The conjugal transfer protein TrbH, from a Deltaproteobacteria bacterium, poses a problem of mixed chemistry. The site considered here sets acidic side chains among exposed hydrophobic ones, alongside arginines and a strand whose backbone is available for hydrogen bonding. A binder has to cover the greasy surface while finding partners for the polar groups it takes out of water.

Target sequence: MRTFLLAFLFLPLWGCAAVNSNLVDQIGTRYPVDTHALAIEAADELCLHYYPAKTIFRMEHTETVFGTAFEDALRKRGFAVSETEPSGVPLSYVVDELLDAPGTAYVRINAGGQSFSMHRALRQLR

Starting minibinder, 76 residues: MRIRILRRRLERLRSRGPPLRRAFRRFHSFLHNEYLEPRNRDNPGGWVIISEEEYDEAFEEFLRRYPEYARLLAAA

The two are predicted to dock like this:
């Protein structure tokens, strides 16, 4: 008995990327202390908008100075952080050096569709 | 094409290669200079909340000023 499955499902012709991509330029390499401090400040800002004991953030893991420090800072404040939790609040960030102001970091945090942005002059590595 | 669709497209594709990453970085420098810096003068070092509507307005102006990035996104 031969059963042929004619389910040629359309494979996505393009990658359907996850919504929460993070970007950190090389500022963490050049300014590791200040980048770590920015991650702590970002976690503190999220405490003003989300109750830590009731919040799971859904955020892609990023192996950078900012990414590691930010996850740690969020967990220390009582937030749960998961890459996959479907009911988690979507969380992503951009940390980059401004093109027209070298030594200035641009930070954007997107949490639940709300954006928080700031800029900060960076000190040389100590 | 609706400006929000193009903005979300850049957000999704920003890590695909150097031209799109440069477009993303250029937009955020533009946003900083035109929208964030004026608001930060009264609160230096503070956080500025940017609404989705403000993002869309900034992105529309960005593409109008730098039409080469509009063409780049259309081709991506």
């Amino acid at each position: 008995m031969r059963t042929f499955l004619l389910a040629f499902l359309f494979l996505p012709l393009w990658g359907c990327a996850a919504v929460n991509s993070n970007l950190v330029d090389q500022i963490g390499t050049r300014y590791p202390v200040d980048t770590h401090a920015l991650a702590i400040e970002a976690a503190d800002e999220l405490c003003l908008h989300y109750y830590p004991a009731k919040t799971i953030f859904r955020m892609e893991h990023t192996e950078t100075v900012f990414g590691t420090a930010f996850e740690d800072a969020l967990r220390k404040r009582g937030f749960a952080v998961s890459e996959t939790e479907p009911s988690g609040v979507p969380l992503s960030y951009v940390v980059d050096e401004l093109l027209d102001a070298p030594g200035t970091a641009y930070v954007r945090i997107n949490a639940g569709g709300q954006s928080f942005s700031m800029h900060r002059a960076l000190r040389q590595l100590r | 094409m609706r400006i929000r669709i193009l903005r979300r497209r850049l957000e999704r594709l920003r890590s695909r290669g150097p031209p799109l990453r440069r477009a993303f970085r250029r937009f955020h420098s533009f946003l900083h200079n035109e929208y964030l810096e004026p608001r930060n003068r009264d609160n230096p070092g503070g956080w500025v909340i940017i609404s989705e509507e403000e993002y869309d307005e900034a992105f529309e102006e960005f593409l109008r000023r730098y039409p080469e990035y509009a063409r780049l996104l259309a081709a991506a």

All structures and outcomes here are computed, and none has been checked by experiment.

At the start, the binder meets the target mainly through its first two helices, a loop and a short strand. Each new design is made from the working design, the best so far, and compared with it. Residues belong to the binder unless identified as the target's.

## Design 1: V48M+I49A+E52R

Predicted affinity for the V48M+I49A+E52R variant goes down. In the starting design, V48 pairs backbones with target S117, I49 rests against target F116, and E52 is peripheral. The variant has no reliable pose. Alanine plausibly leaves target F116 poorly covered, though any of the three substitutions could be responsible.

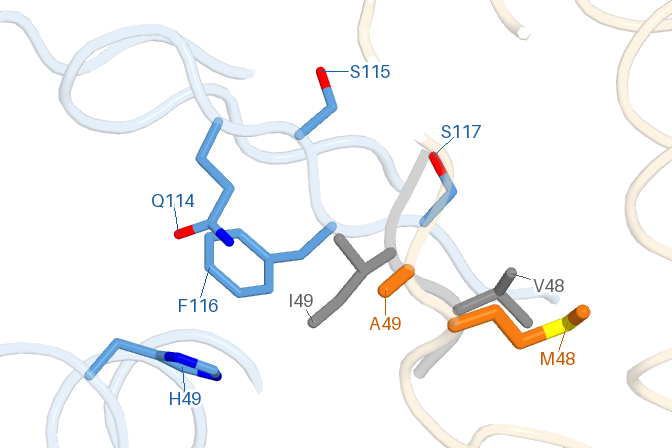
I49A and V48M overlaid on the earlier pose near target F116 and S117, with old side chains gray, new ones orange and target residues blue. Here and below, any dashes link polar atoms that lie close in one sampled model; the discussion ignores those that don't recur across predictions.

## Design 2: R21L+I50N+E52P

With R21L+I50N+E52P, the binder is expected to hold the target far less avidly. It can no longer be placed with confidence. Leucine cannot keep the salt bridge from R21 to target D25, asparagine may unsettle the strand where I50 pairs with target S115, and proline may disturb the third helix.

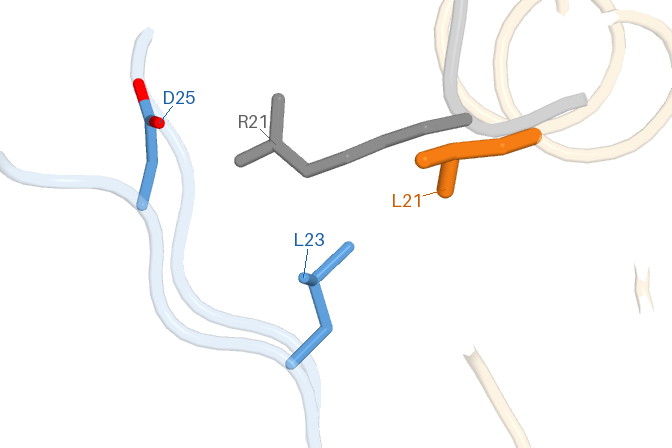
R21L overlaid on the earlier pose, with target L23 and D25.

## Design 3: V48L

V48L leaves predicted affinity about as it is, and is not kept. Both residues pair with target S117 through the backbone, which may explain the tolerance. A hydrogen bond from N40 to target H119 disappears at no evident cost.

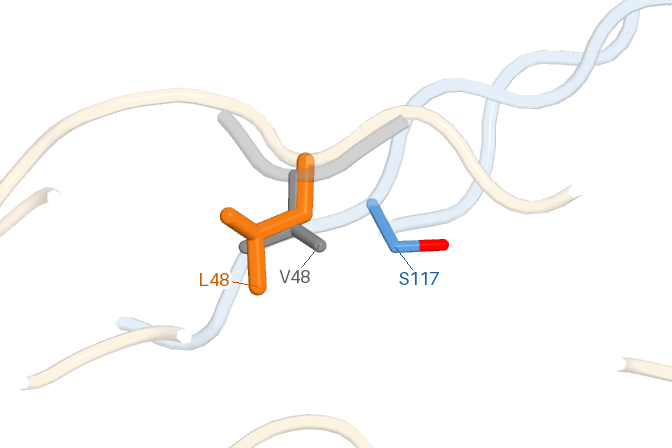
V48L beside target S117.

## Design 4: M1R+Y35F+G45D

Computed against the working design, M1R+Y35F+G45D is essentially flat for binding. Positions 1 and 35 make no lasting target contact before or after. The backbone hydrogen bond from G45 to target R120 gives way to a glancing contact, while I49 and E52 gain contacts that may compensate. The starting design stays.

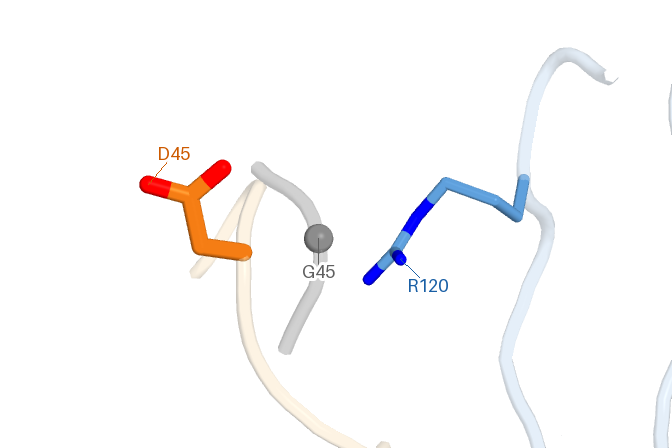
G45D beside target R120.

## Design 5: H32Y

From what the model says, H32Y likely has little effect on binding, and it is set aside. Tyrosine lies against target L98 and H119 just as histidine does, so there appears to be room for a larger ring but no reward for it.

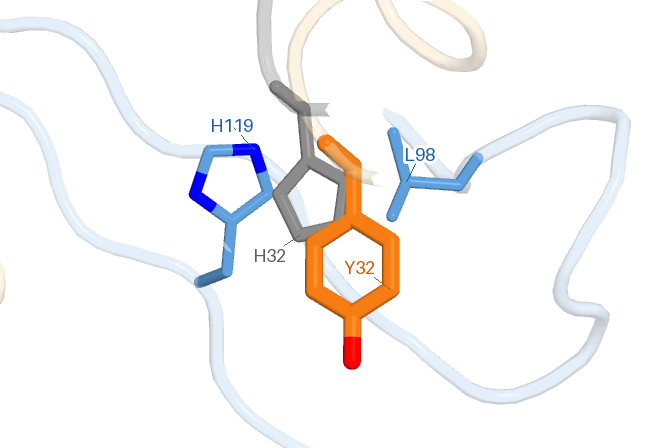
H32Y with target L98 and H119.

## Design 6: R2L+H32S+G45D

Benchmarked against the working design, R2L+H32S+G45D ranks higher for predicted binding, and all three substitutions are carried forward. S32 keeps the contact with target L98 and hydrogen-bonds to target H119, where histidine only packed. D45 now forms a salt bridge with target R120, and position 2 stays off the interface. Nearby, H28 gains a hydrogen bond to target D96. Since G45D was also part of the neutral design 4, serine is a tempting explanation, but it is not tested alone.

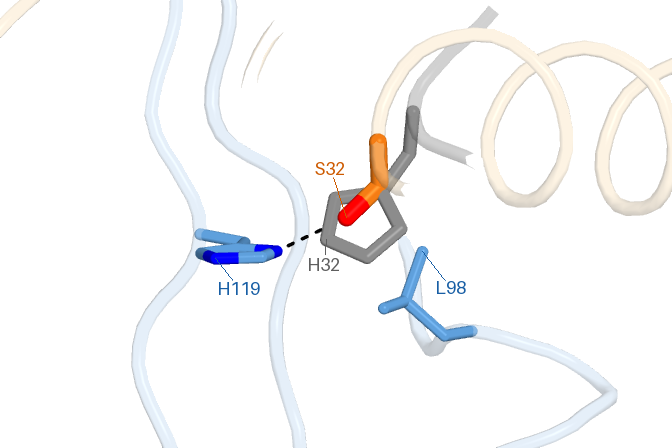
H32S with target L98 and H119.

## Design 7: R21I

Predicted affinity for the R21I variant falls sharply. R21 lies against target L23 and forms salt bridges with target D25 and D96, whereas the variant has no dependable pose. This lone substitution shows that the position matters, probably because isoleucine offers hydrocarbon but no charge for the acids.

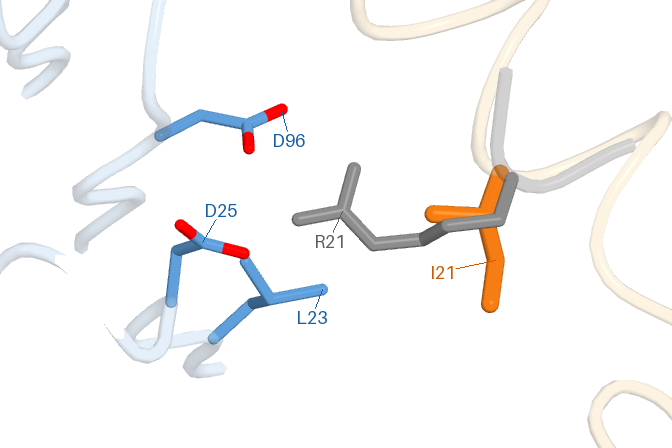
R21I overlaid on the earlier pose, with target L23, D25 and D96.

## Design 8: E11F+F24N+Y55V

With E11F+F24N+Y55V, the binder is predicted to bind far less avidly. Target R108 previously has a salt bridge from E11 and packing from Y55, while F24 brushes target L23, V94 and D96. No convincing pose emerges afterwards. Replacing both partners of that arginine is a plausible cause, as is making position 24 polar.

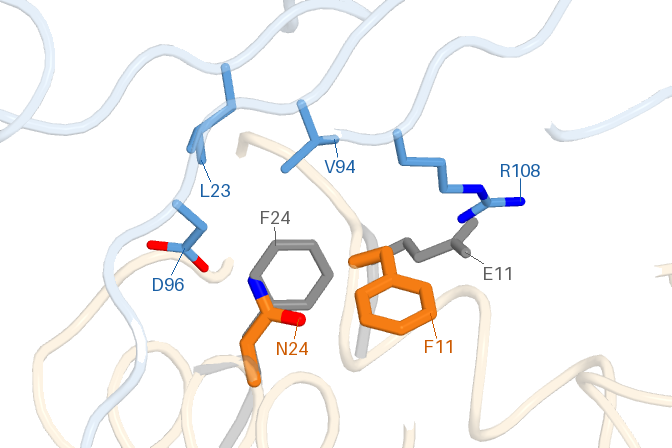
E11F and F24N overlaid on the earlier pose, with target L23, V94, D96 and R108.

## Design 9: R25H+D45N+Y55L

R25H+D45N+Y55L weakens modelled affinity for the target. H25 hydrogen-bonds to target D96 but lacks arginine's salt bridge to target E97. N45 touches target R120 without pairing charges, and L55 scarcely reaches target R108. The unchanged R21 also loses its salt bridges, which suggests that the damage spreads beyond the substituted positions.

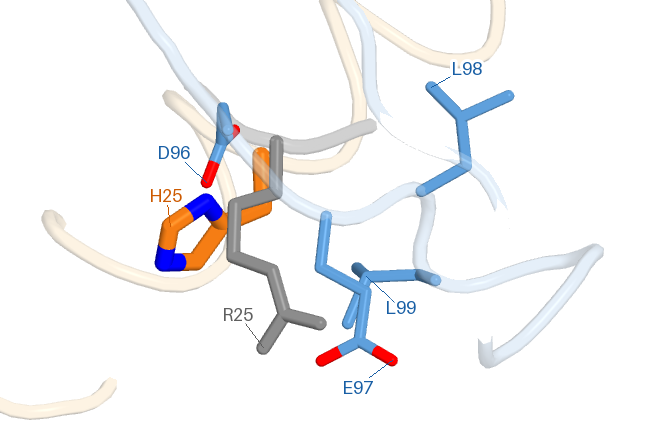
R25H with target D96, E97, L98 and L99.

## Design 10: R21Q+R22L+S32L

The computed outcome for R21Q+R22L+S32L is strongly negative for binding. With the pose uncertain, only the old contacts offer clues. Glutamine removes the charge facing target D25 and D96, R22L alters a contact with target L99, and the L32 side chain cannot hydrogen-bond to target H119. Design 7 makes position 21 the leading suspect.

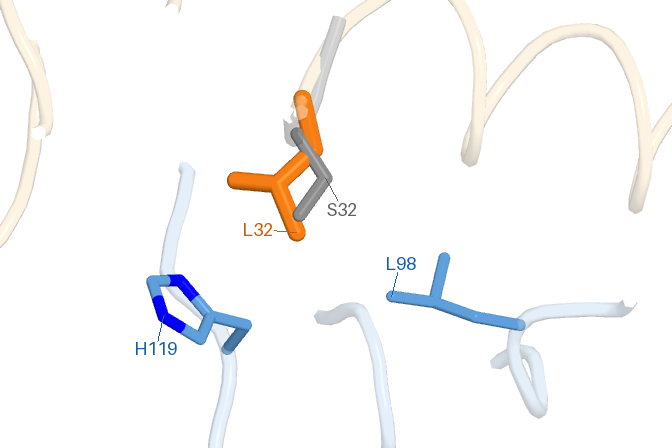
S32L with target L98 and H119.

## Design 11: R14L+S15I+R26Y

According to the model, R14L+S15I+R26Y likely diminishes binding a great deal. In the working design, R14 hydrogen-bonds to the backbone of target N22 and leans on target L23, S15 grazes that same leucine, and R26 covers target L99. The variant finds no trustworthy placement. Losing two positive charges near an acidic surface may contribute.

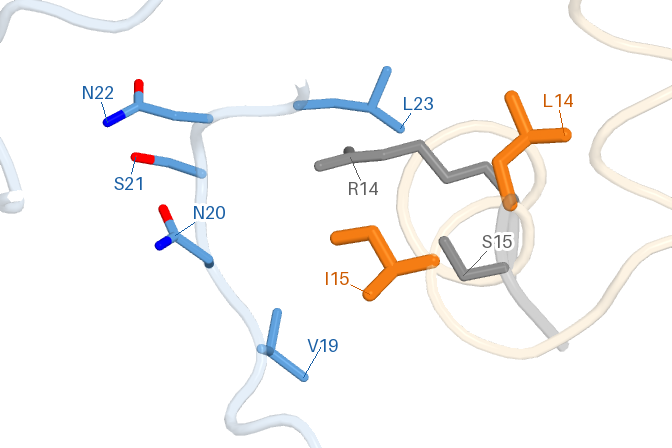
R14L and S15I overlaid on the earlier pose, with target V19 through L23.

## Design 12: R21H+S29V+I49L

Against the working design, R21H+S29V+I49L ranks lower for predicted binding. Its new contacts cannot be read reliably. Histidine, shorter and mostly neutral, is probably a poor substitute for R21 at the target's aspartates. Valine lacks the hydroxyl of S29, which hydrogen-bonds to target D100 and the backbone of target L99, and I49L reshapes a side chain lying on target Q114 and F116.

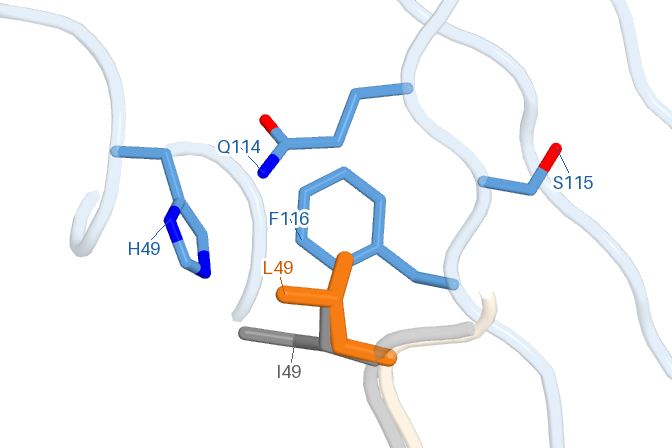
I49L with target H49, Q114, S115 and F116.

## Design 13: R7K+S32N+I50V

Predicted affinity for the R7K+S32N+I50V variant drops steeply. Beforehand, R7 sits near the like charge of target R108, S32 bonds to target H119, and I50 pairs with target S115. These mild-looking substitutions leave no credible pose, and the contacts do not explain why. Bulk alone at position 32 is an unlikely reason, since histidine and tyrosine both fit.

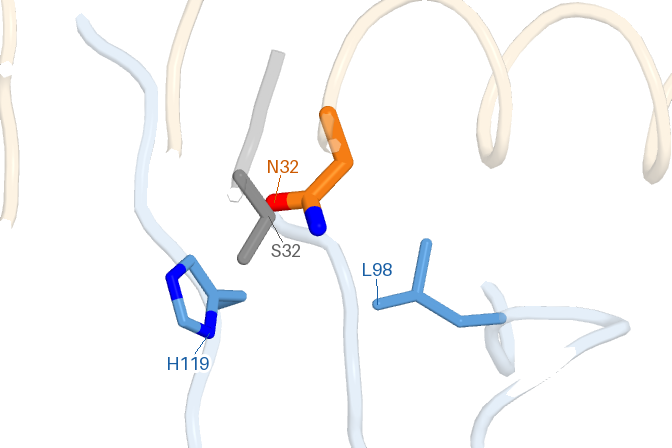
S32N with target L98 and H119.

## Design 14: R14L

With R14L alone, the modelled binder may well bind less avidly. Leucine loses the hydrogen bond to the backbone of target N22 and only skims target L23. A new contact between L31 and target Y106 does not make up the difference. Position 14 seems to benefit from a long side chain with a charged tip.

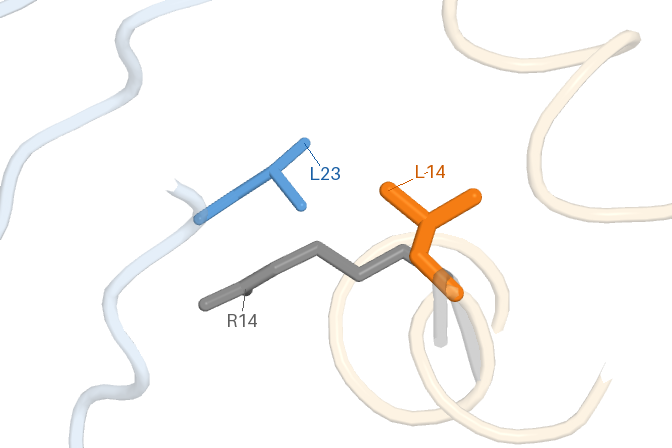
R14L near target L23, with the old binder overlaid on the new pose.

## Design 15: R14I+S29I+E52D

R14I+S29I+E52D greatly weakens predicted affinity. No pose is well supported, but isoleucine side chains cannot reproduce the hydrogen bonds from R14 to target N22 or from S29 to target L99 and D100. E52 makes only fringe contact with target G113 and S115, so it is the less obvious suspect.

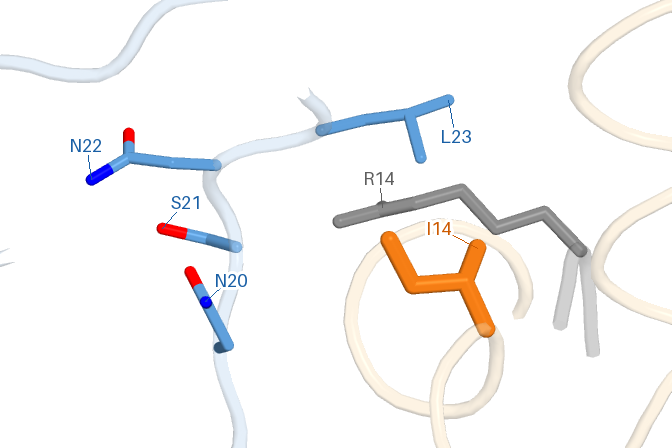
R14I with target N20 through L23.

## Design 16: N40L

Computed against the working design, N40L is strongly positive for binding, and it is carried forward. N40, late in the second helix, hardly meets target H119, whereas leucine settles against target M118. L31 also gains contact with target Y106, while E37 loses its hydrogen bond to target H119. The likely lesson is that an underused polar residue beside a methionine is an opening for hydrophobic packing.

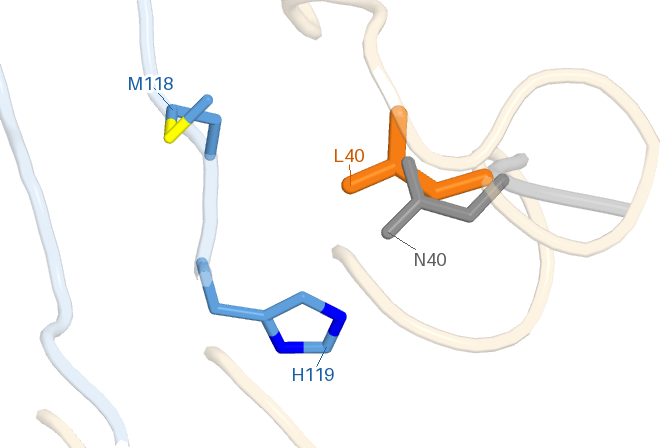
N40L with target M118 and H119.

## Design 17: R14G+R26E+L40D

The model indicates that R14G+R26E+L40D likely diminishes binding severely. Glycine gives up all of R14's contacts with target N20 through L23. D40 hydrogen-bonds to target H119 but abandons target M118. E26 still touches target L99, yet brings negative charge to an acidic region, and R21 loses its salt bridge to target D25. Each substitution could contribute.

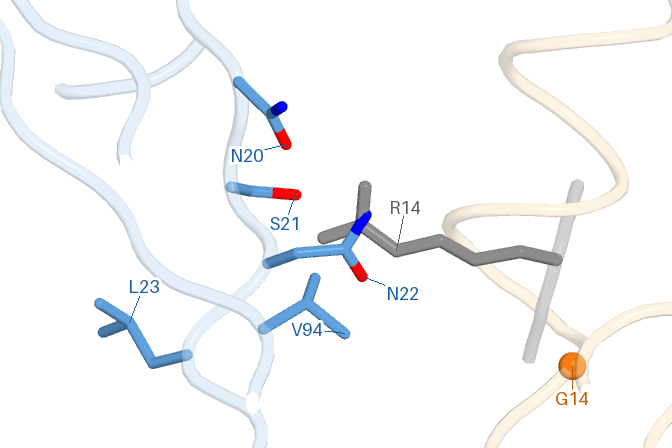
R14G with target N20 through L23 and V94.

## Design 18: L6F+L36F+E68S

Compared with the working design, L6F+L36F+E68S ranks far lower for predicted binding. Positions 6 and 68 stay clear of the target. L36 nestles among target Y106, S117, M118 and H119, and phenylalanine loses the methionine contact. R14, R21 and F24 shed contacts too, so the ring may shift the whole binder, although the other substitutions could act through the fold.

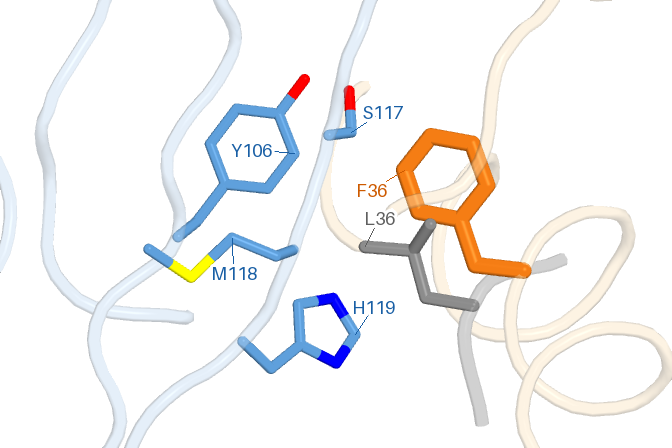
L36F with target Y106, S117, M118 and H119.

## Design 19: R14K+D45L+I50M

Predicted affinity for the R14K+D45L+I50M variant goes up greatly, and all three substitutions are kept. K14 still lies on target L23 but lacks arginine's hydrogen bonds to the target backbone. L45 gives up the salt bridge to target R120, and M50 preserves the pairing with target S115. These contacts do not explain the gain, and no substitution can be credited alone. They do show that the lost bonds are dispensable in this combination.

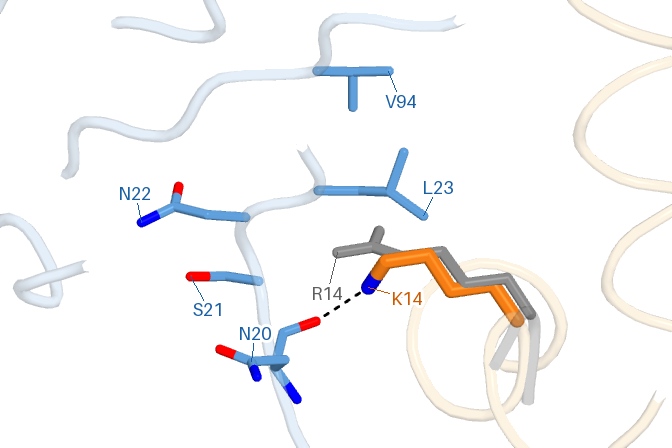
R14K with target N20 through L23 and V94.

## What this target wants from a binder

Design 19 is the best overall, with predicted binding far better than at the start. It carries R2L+R14K+H32S+N40L+G45L+I50M.

Final sequence: MLIRILRRRLERLKSRGPPLRRAFRRFHSFLSNEYLEPRLRDNPLGWVIMSEEEYDEAFEEFLRRYPEYARLLAAA

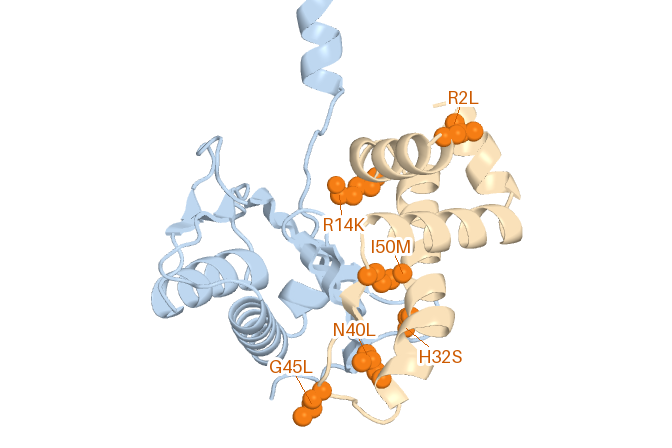
The final complex, with the target pale blue, the binder pale orange and side chains that differ from the start as orange spheres.

The predictions favor long, positive side chains around target L23, D25 and D96: arginine at 21 most clearly, arginine or lysine at 14, and probably arginine at 25. Near target M118 they favor leucine at 40 and, less certainly, at 36. Between these regions, serines at 29 and 32 supply hydrogen bonds, although position 32 also accepts rings.

The favored design pairs its strand with target S115 and S117, using hydrophobic residues at 48 to 50, and meets target R108 with E11 and Y55. W47 lies across a broad patch including target V107, I109, F116 and M118, but it is never substituted, so its importance is inferred from structure alone. Position 45 needs no charge.

The predictions argue against aliphatic replacements at 14 and 21. More tentatively, because these substitutions come in groups, they discourage acids at 26 and 40, branched hydrocarbons at 29, an aromatic ring at 36, and smaller side chains at 49 and 55.